The target is the CH-rich domain of human Upf1 (regulator of nonsense transcripts 1): TKDLPIHACSYCGIHDPACVVYCNTSKKWFCNGRGNTSGSHIVNHLVRAKCKEVTLHKDGPLGETVLECYNCGCRNVFLLGFIPAKADSVVVLLCRQPCASQSSLKDINWDSSQWQPLIQDRCFLSWLVKIPSEQEQLRARQITAQQINKLEELWKEN

The starting design is a helical minibinder of 89 residues: SQRERDARRRRIFLKTMEFHAKEMAYQTREVRREGGLGYARRMAAVLARAEDAVRRQRRARPEDQNRIFEEFFDLAVEHRAVLEEYERQ

In silico complex, binder last:
């Protein structure tokens, strides 16, 4: 048994600050690695626990940041995406509707048709939340989708 | 109203600038940690100018919002160019 930091992924124990995300509702941390499942551990948790709001780790590349729409403050990460701007050197975080499609966004000359969701293929975009290397994931606790389901059910009962 | 549109524009610009300034700061620290001290000093100088632009945007008059935003993005491009030069070493 190891003494893992508080921000260690609740499923697998990976704890690189750039790779982990805090669920604001369950108050648990999860990594952006898939392990042996079809989606990253953070997305697995958010879907199973019906949680929506997350905070990035203070020691990661973007600091302690609650992910939210830059216009309206919506924090439902399943509704959020980004629009690239300035020859793809910058991104703007906006909910798909209504903020990304508003006419006032066109006044700033950003192309809302290029909006892309934060979560693609059941994983957060890797530039936002780093995906742990394959070696890191192989060294981590190997947890199956079945074990995840059992653990999440146990957490709901409490 | 025009006041509401000006406030929205500033909010979006400021959040975008703050987001990228954090990323620039992180990359500068990583280059320094890896031993690229000359490159990190160049990146830090650009970052300082970018952070100044963030401070000015917080208090900007509406007619200055776009100009400050463009100034910041030019600095972000400059910062990335130095990073890419370092990575080609």
């Amino acid at each position: 048994t190891k003494d893992l930091p508080i921000h260690a992924c609740s499923y697998c124990g990976i704890h690189d600050p750039a790779c982990v995300v805090y669920c604001n509702t369950s108050k648990k941390w999860f990594c952006n690695g898939r392990g042996n499942t079809s989606g990253s551990h953070i997305v697995n948790h958010l879907v199973r626990a019906k949680c929506k709001e997350v905070t990035l780790h203070k020691d990661g590349p973007l600091g302690e940041t609650v992910l939210e729409c830059y216009n309206c403050g919506c924090r439902n990460v399943f509704l959020l995406g980004f629009i690239p701007a300035k020859a793809d050197s910058v991104v703007v975080l906006l909910c798909r509707q209504p903020c990304a499609s508003q006419s006032s966004l066109k006044d700033i000359n950003w192309d809302s048709s290029q909006w892309q969701p934060l979560i693609q293929d059941r994983c957060f975009l890797s530039w936002l939340v780093k995906i742990p290397s394959e070696q890191e994931q192989l060294r981590a606790r190997q947890i199956t989708a079945q074990q995840i389901n059992k653990l999440e059910e146990l957490w709901k009962e409490n | 109203s025009q006041r509401e549109r000006d406030a929205r524009r500033r909010r979006i610009f400021l959040k975008t600038m703050e987001f990228h300034a954090k990323e620039m700061a992180y990359q500068t620290r990583e280059v320094r940690r890896e031993g690229g001290l000359g490159y990190a000093r160049r990146m830090a100088a650009v970052l300082a100018r970018a952070e100044d632009a963030v401070r000015r945007q917080r208090r900007a008059r509406p007619e200055d919002q776009n100009r400050i935003f463009e100034e910041f993005f030019d600095l972000a491009v400059e910062h990335r160019a130095v990073l890419e030069e370092y990575e080609r070493q």

The site consists mostly of target loops, which present hydrophobic side chains (L62, Y70, V90, W110) among polar ones (E68, N71, K86), with V91 and V92 on a strand and D107 and I108 on a helix. The binder lays helix 1 across this surface, while helix 3 reaches target K86, V90 and W110. All structures here are predicted, and every change in binding is a computational model's assessment of them, not a measurement. Each step modifies the incumbent, the best design so far.

## Step 1: F13S, F19I

With F13S and F19I in helix 1, the design is a better predicted binder and becomes the incumbent. S13 only grazes target I108, against which the phenylalanine rested. I19 keeps target L62 but trades V91, W127 and L128 for T65 and Y70. Binder F69 now covers target I108, which may compensate for the smaller residue at 13, although neither substitution can be credited alone.

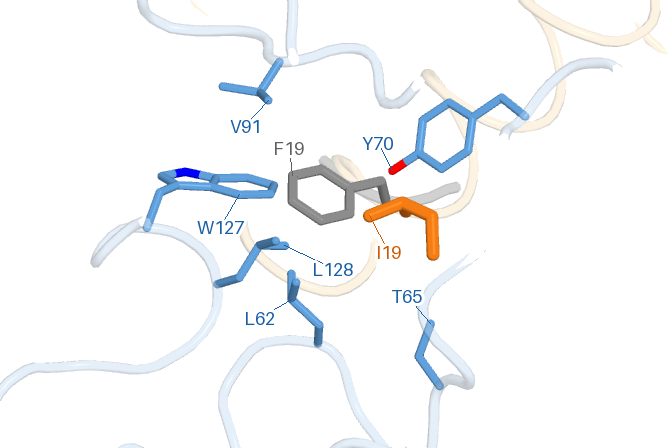
F19I, with the old side chain gray, the new one orange, and target L62, T65, Y70, V91, W127 and L128 blue. Throughout, dashed lines are the polar contacts of just the one model drawn; the description keeps to bonds found in a majority of the models.

## Step 2: A7R, I12F

A7R and I12F bring a large predicted loss, and the incumbent stays. Binder position 7 makes no lasting contact either way. F12 adds target Y70, V92 and I108 to the isoleucine's neighbours, but binder R11 loses its hydrogen bonds to target N71. The bulkier ring may shift helix 1 enough to break them.

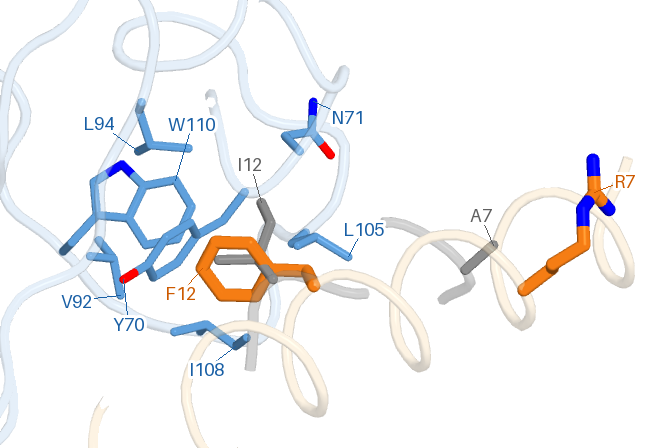
I12F and A7R, with target residues including Y70, N71, V92 and W110.

## Step 3: S13L, I19N, F73L

Together, S13L, I19N and F73L give a predicted gain and are carried forward. L13 restores hydrophobic packing with target I108 and reaches W110. N19 gives up target L62 and T65 but hydrogen-bonds to Y70, whose hydroxyl makes it a suitable partner for an amide. On helix 3, L73 keeps target K86 and V90 while releasing A85 and A87. The new contacts at 13 and 19 are plausible contributors, but their effects cannot be separated.

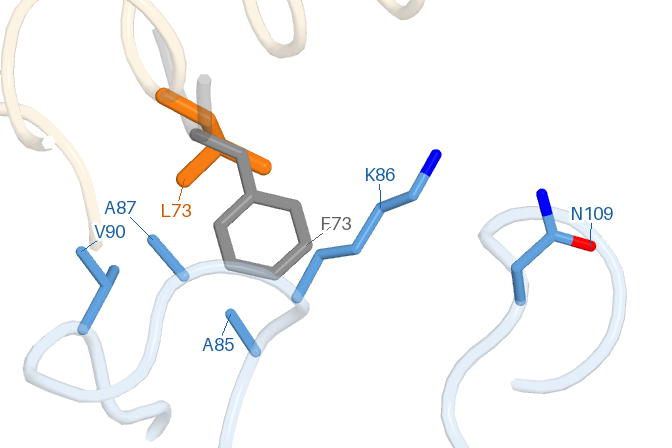
F73L, with target A85, K86, A87, V90 and N109.

## Step 4: I12F, T16V, R80K

The variant carrying I12F, T16V and R80K is a far poorer predicted binder and is discarded. V16 touches target Y70 and V92 as threonine does, and K80, on helix 3, adds hydrogen bonds to the target backbone at A87 and D88. F12 again broadens its hydrophobic contacts while binder R11 lets go of target N71, suggesting the same cost as in step 2.

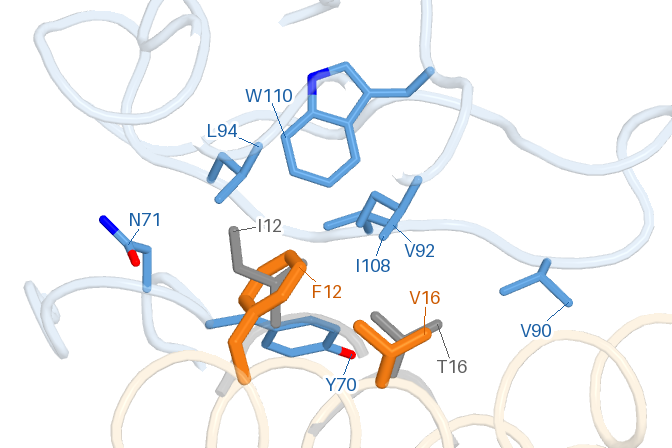
I12F and T16V, with target residues including Y70, N71, V92 and I108.

## Step 5: R8H, T16L

R8H with T16L produces a large predicted loss, so neither is kept. In the incumbent, R8 hydrogen-bonds to target Q102 and S104, and T16 sits against target Y70 and V92. The variant cannot be placed reliably, so its contacts are unknown. Histidine may lack arginine's reach, or leucine may crowd the space that threonine fills.

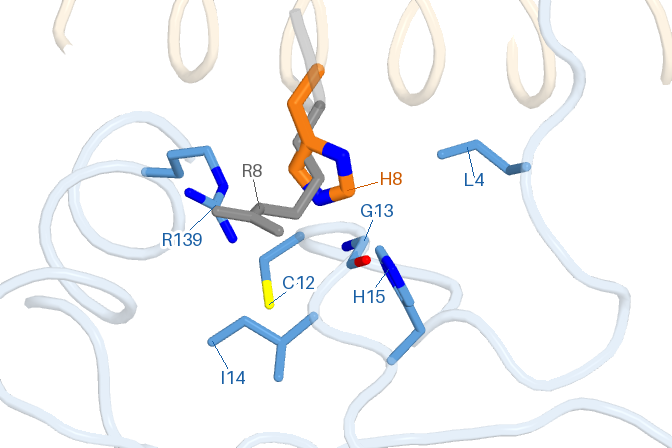
R8H, with the old binder overlaid on the new pose and target L4, C12, G13, I14, H15 and R139 drawn.

## Step 6: L13V, K15H, Y26K

Combining L13V, K15H and Y26K yields a much poorer predicted binder, leaving the incumbent in place. No dependable binding geometry emerges. The substitutions put contacts at risk all along helix 1: L13 with target I108 and W110, the K15 salt bridge to target E68, and Y26 against the target's D59–P61 loop. A mostly neutral histidine would replace that salt bridge poorly, but the responsible change is not isolated.

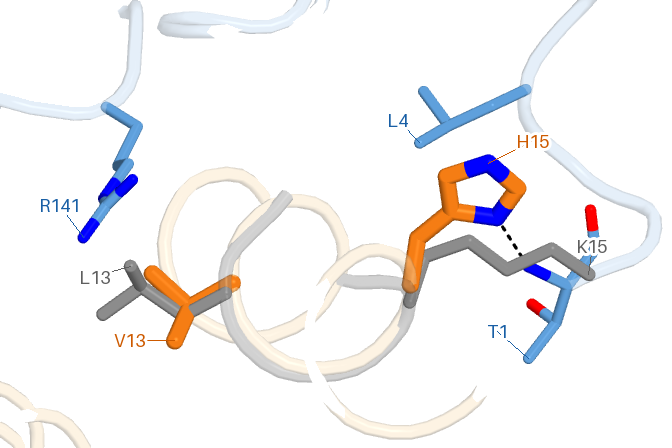
K15H and L13V, with the old binder overlaid on the new pose and target T1, L4 and R141 drawn.

## Step 7: H20V, E23Y, R29Q

H20V, E23Y and R29Q are rejected after a large predicted loss. V20 retains target V90 but not S89, and Q29 drops a marginal contact with target K58. Y23 extends from target L62 to P61 and W127, hydrogen-bonding to the latter's backbone, while binder K22 loses its hydrogen bond to target T65. The losses at 20 and 22 may outweigh what the tyrosine adds.

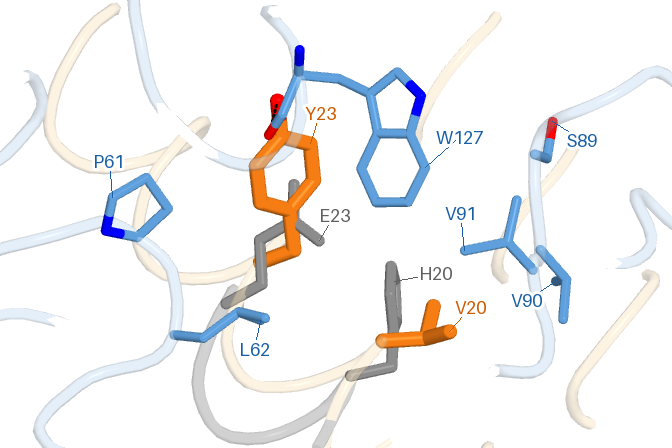
E23Y and H20V, with target P61, L62, S89, V90, V91 and W127.

## Step 8: I12F, E30Q

Pairing I12F with E30Q makes a far poorer predicted binder, and the incumbent stands. Binder position 30 has no stable target contact before or after, which points to the phenylalanine. F12 exchanges target N71 and W110 for Y70, V92, L94 and I108. Binder R11 again loses its bonds to target N71, and binder L13 parts from target W110.

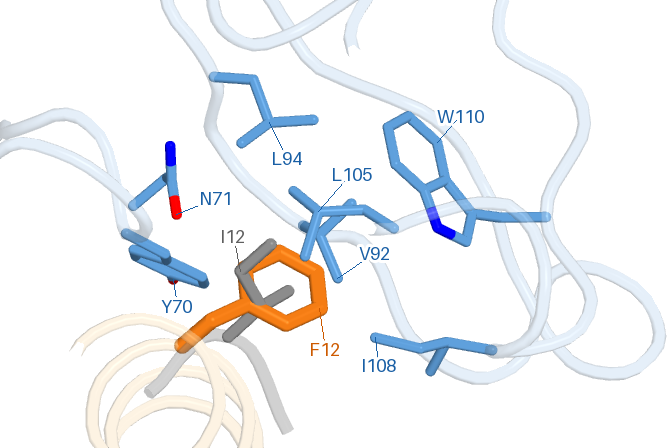
I12F, with target residues including Y70, N71, V92, L94 and W110.

## Step 9: T16V, H20Q

T16V and H20Q result in a predicted loss and are not retained. V16 keeps the same target neighbours, Y70 and V92, but lacks threonine's hydroxyl. Q20 stays against target V90 and hydrogen-bonds to the S89 backbone. The cost may be indirect, since binder R11 no longer bonds to target N71 and binder N19 loses its packing with target Y70.

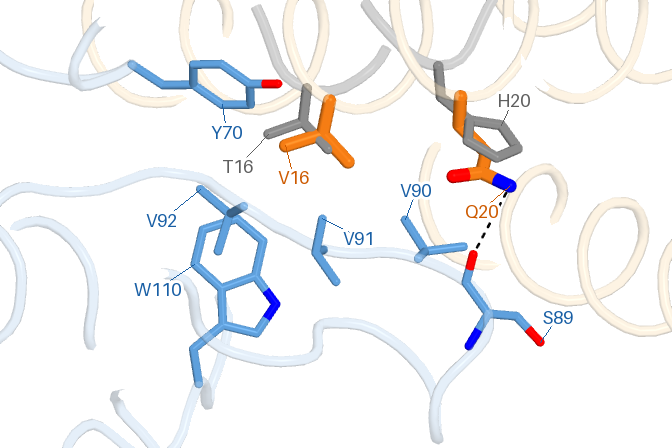
T16V and H20Q, with target Y70, S89, V90, V91, V92 and W110.

## Step 10: L13Y, E70D, V82I

After L13Y, E70D and V82I, predicted binding is essentially unchanged, and the incumbent remains. Y13 lies against target I108 and W110 as leucine does, binder D70 preserves the salt bridge to target K86, and binder position 82 stays out of the interface. Position 13 therefore seems to accept a ring, and position 70 a shorter acid.

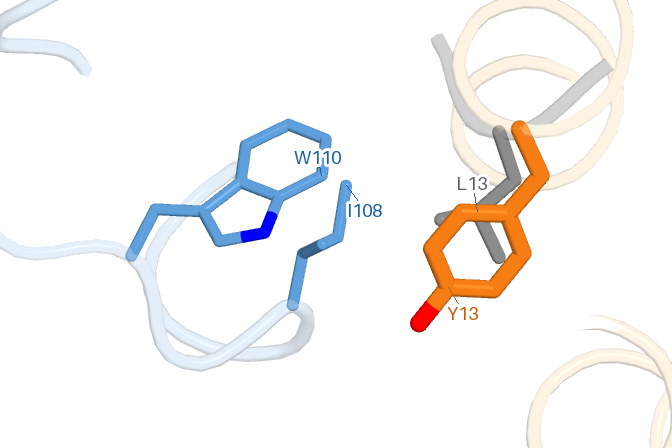
L13Y, with target I108 and W110.

## Step 11: R5K, R11L, T16V

The design with R5K, R11L and T16V is a poorer predicted binder and is set aside. K5 merely brushes target D107, and V16 adds a contact with target W110. Leucine's side chain cannot donate hydrogen bonds, so those from R11 to target N71 disappear. Binder R8 picks up the N71 backbone, apparently without making up the difference.

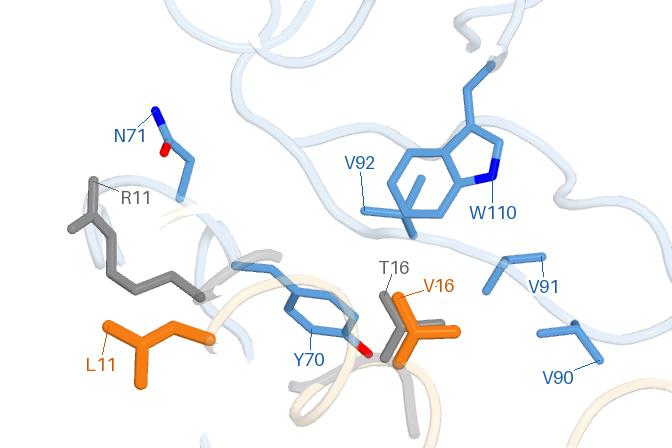
T16V and R11L, with target residues including Y70, N71, V92 and W110.

## Step 12: R8K, I12F, T16V

R8K, I12F and T16V lead to a predicted loss, and none is adopted. K8 only skims target N71 and lacks arginine's hydrogen bonds to target Q102 and S104. F12 spreads over more of the hydrophobic surface, once more with binder R11 detached from N71. The contacts do not explain why this loss is milder than in the other F12 variants.

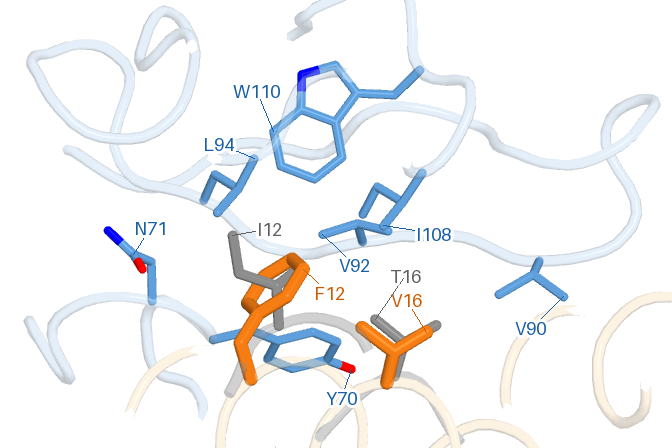
I12F and T16V, with target residues including Y70, N71, V92 and W110.

## Step 13: R8Y, L73I

With R8Y and L73I, the design is a poorer predicted binder than the incumbent, which is retained. Y8 lies along target N71, Q102, S104 and L105, but replaces arginine's hydrogen bonds with bonding to the target C99 backbone. I73 keeps target V90 and swaps K86 for A87. Either exchange could be costly, even though binder R5 gains a salt bridge to target D107.

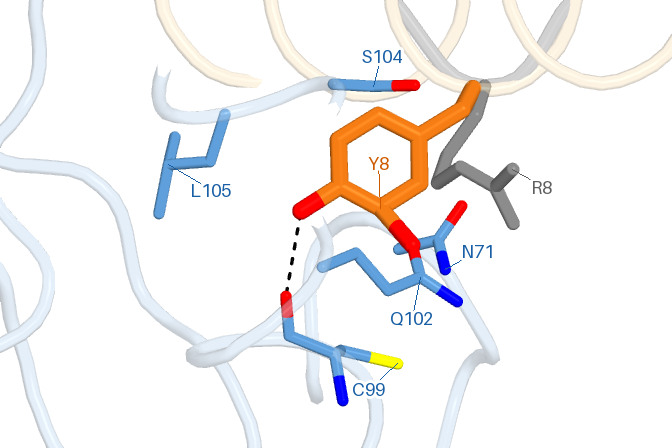
R8Y, with target N71, C99, Q102, S104 and L105.

## Step 14: R29Y, E51R, N66S

R29Y, E51R and N66S deliver a predicted gain and define a new incumbent. Neither Y29 on helix 1 nor R51 on helix 2 touches the target consistently. On helix 3, S66 hydrogen-bonds to target D107, which the asparagine scarcely contacted. Binder L13 and F69 also gain D107 while leaving target W110. Closer engagement of D107 is a plausible cause, though N66S is not tested alone.

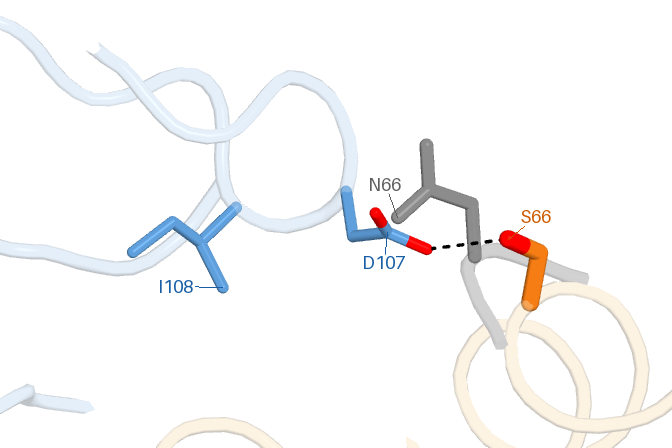
N66S, with target D107 and I108.

## Step 15: K15M, T16L, L73Q

K15M, T16L and L73Q incur a large predicted loss and are dropped. The variant has no trustworthy placement on the target. Methionine cannot form the K15 salt bridge to target E68, leucine adds bulk beside target Y70, and glutamine puts a polar group where L73 meets target V90. The result echoes steps 5 and 6, which also carry T16L or replace K15.

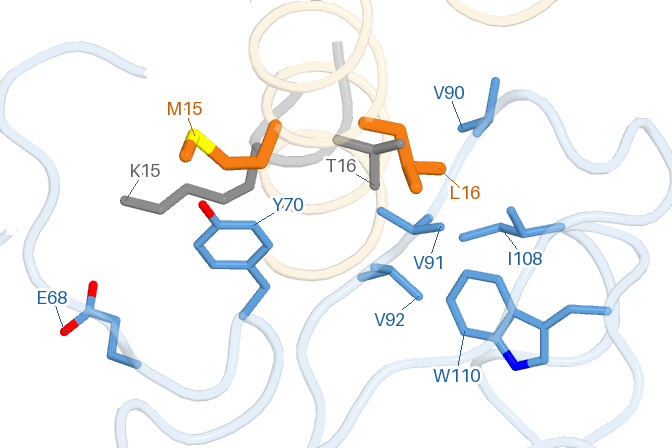
T16L and K15M, with target residues including E68, Y70, V90 and V92.

## The resulting design

The best design overall comes from step 14: SQRERDARRRRILLKTMENHAKEMAYQTYEVRREGGLGYARRMAAVLARARDAVRRQRRARPEDQSRIFEEFLDLAVEHRAVLEEYERQ

It differs from the start by F13L, F19N, R29Y, E51R, N66S and F73L, and is a far better predicted binder with a confidently modelled interface.

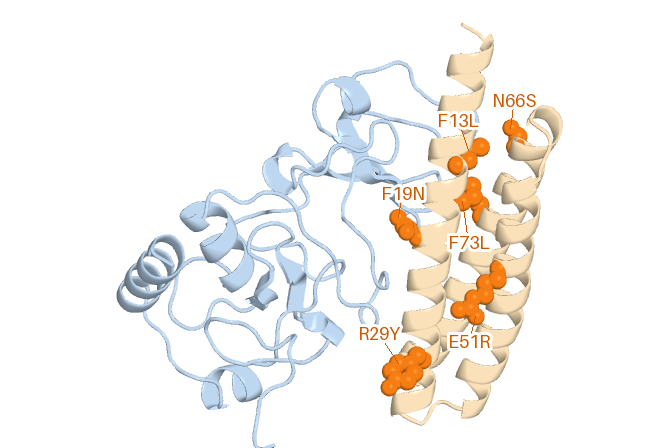
The final complex, with the target pale blue, the binder pale orange, and side chains that differ from the start as orange spheres.

## What the target wants

The predictions favor a helix 1 that combines polar anchors with modest hydrophobic side chains. Arginines at binder positions 8 and 11 hydrogen-bond to target N71, and K15 pairs with target E68. I12 and L13 cover the target patch of L105, I108 and W110, while the small, polar T16 and N19 meet target Y70. Further along, binder H20 engages target S89 and V90, and binder K22, E23 and Y26 line the target loop from G60 to T65.

On helix 3, the favored arrangement has a small hydrogen-bonding residue at 66 for target D107, phenylalanine at 69 beside target I108, an acid at 70 for target K86, and leucine at 73 against target V90.

The predictions disfavor phenylalanine at binder position 12 and the loss of the bonds between binder R11 and target N71. Every variant replacing binder R8, K15, T16 or H20 also fares worse, although these substitutions always come with others. Added contacts alone are a poor guide: a salt bridge from binder D74 to target K86 appears repeatedly in poorer predicted binders, which suggests that it does not offset a disturbed helix 1.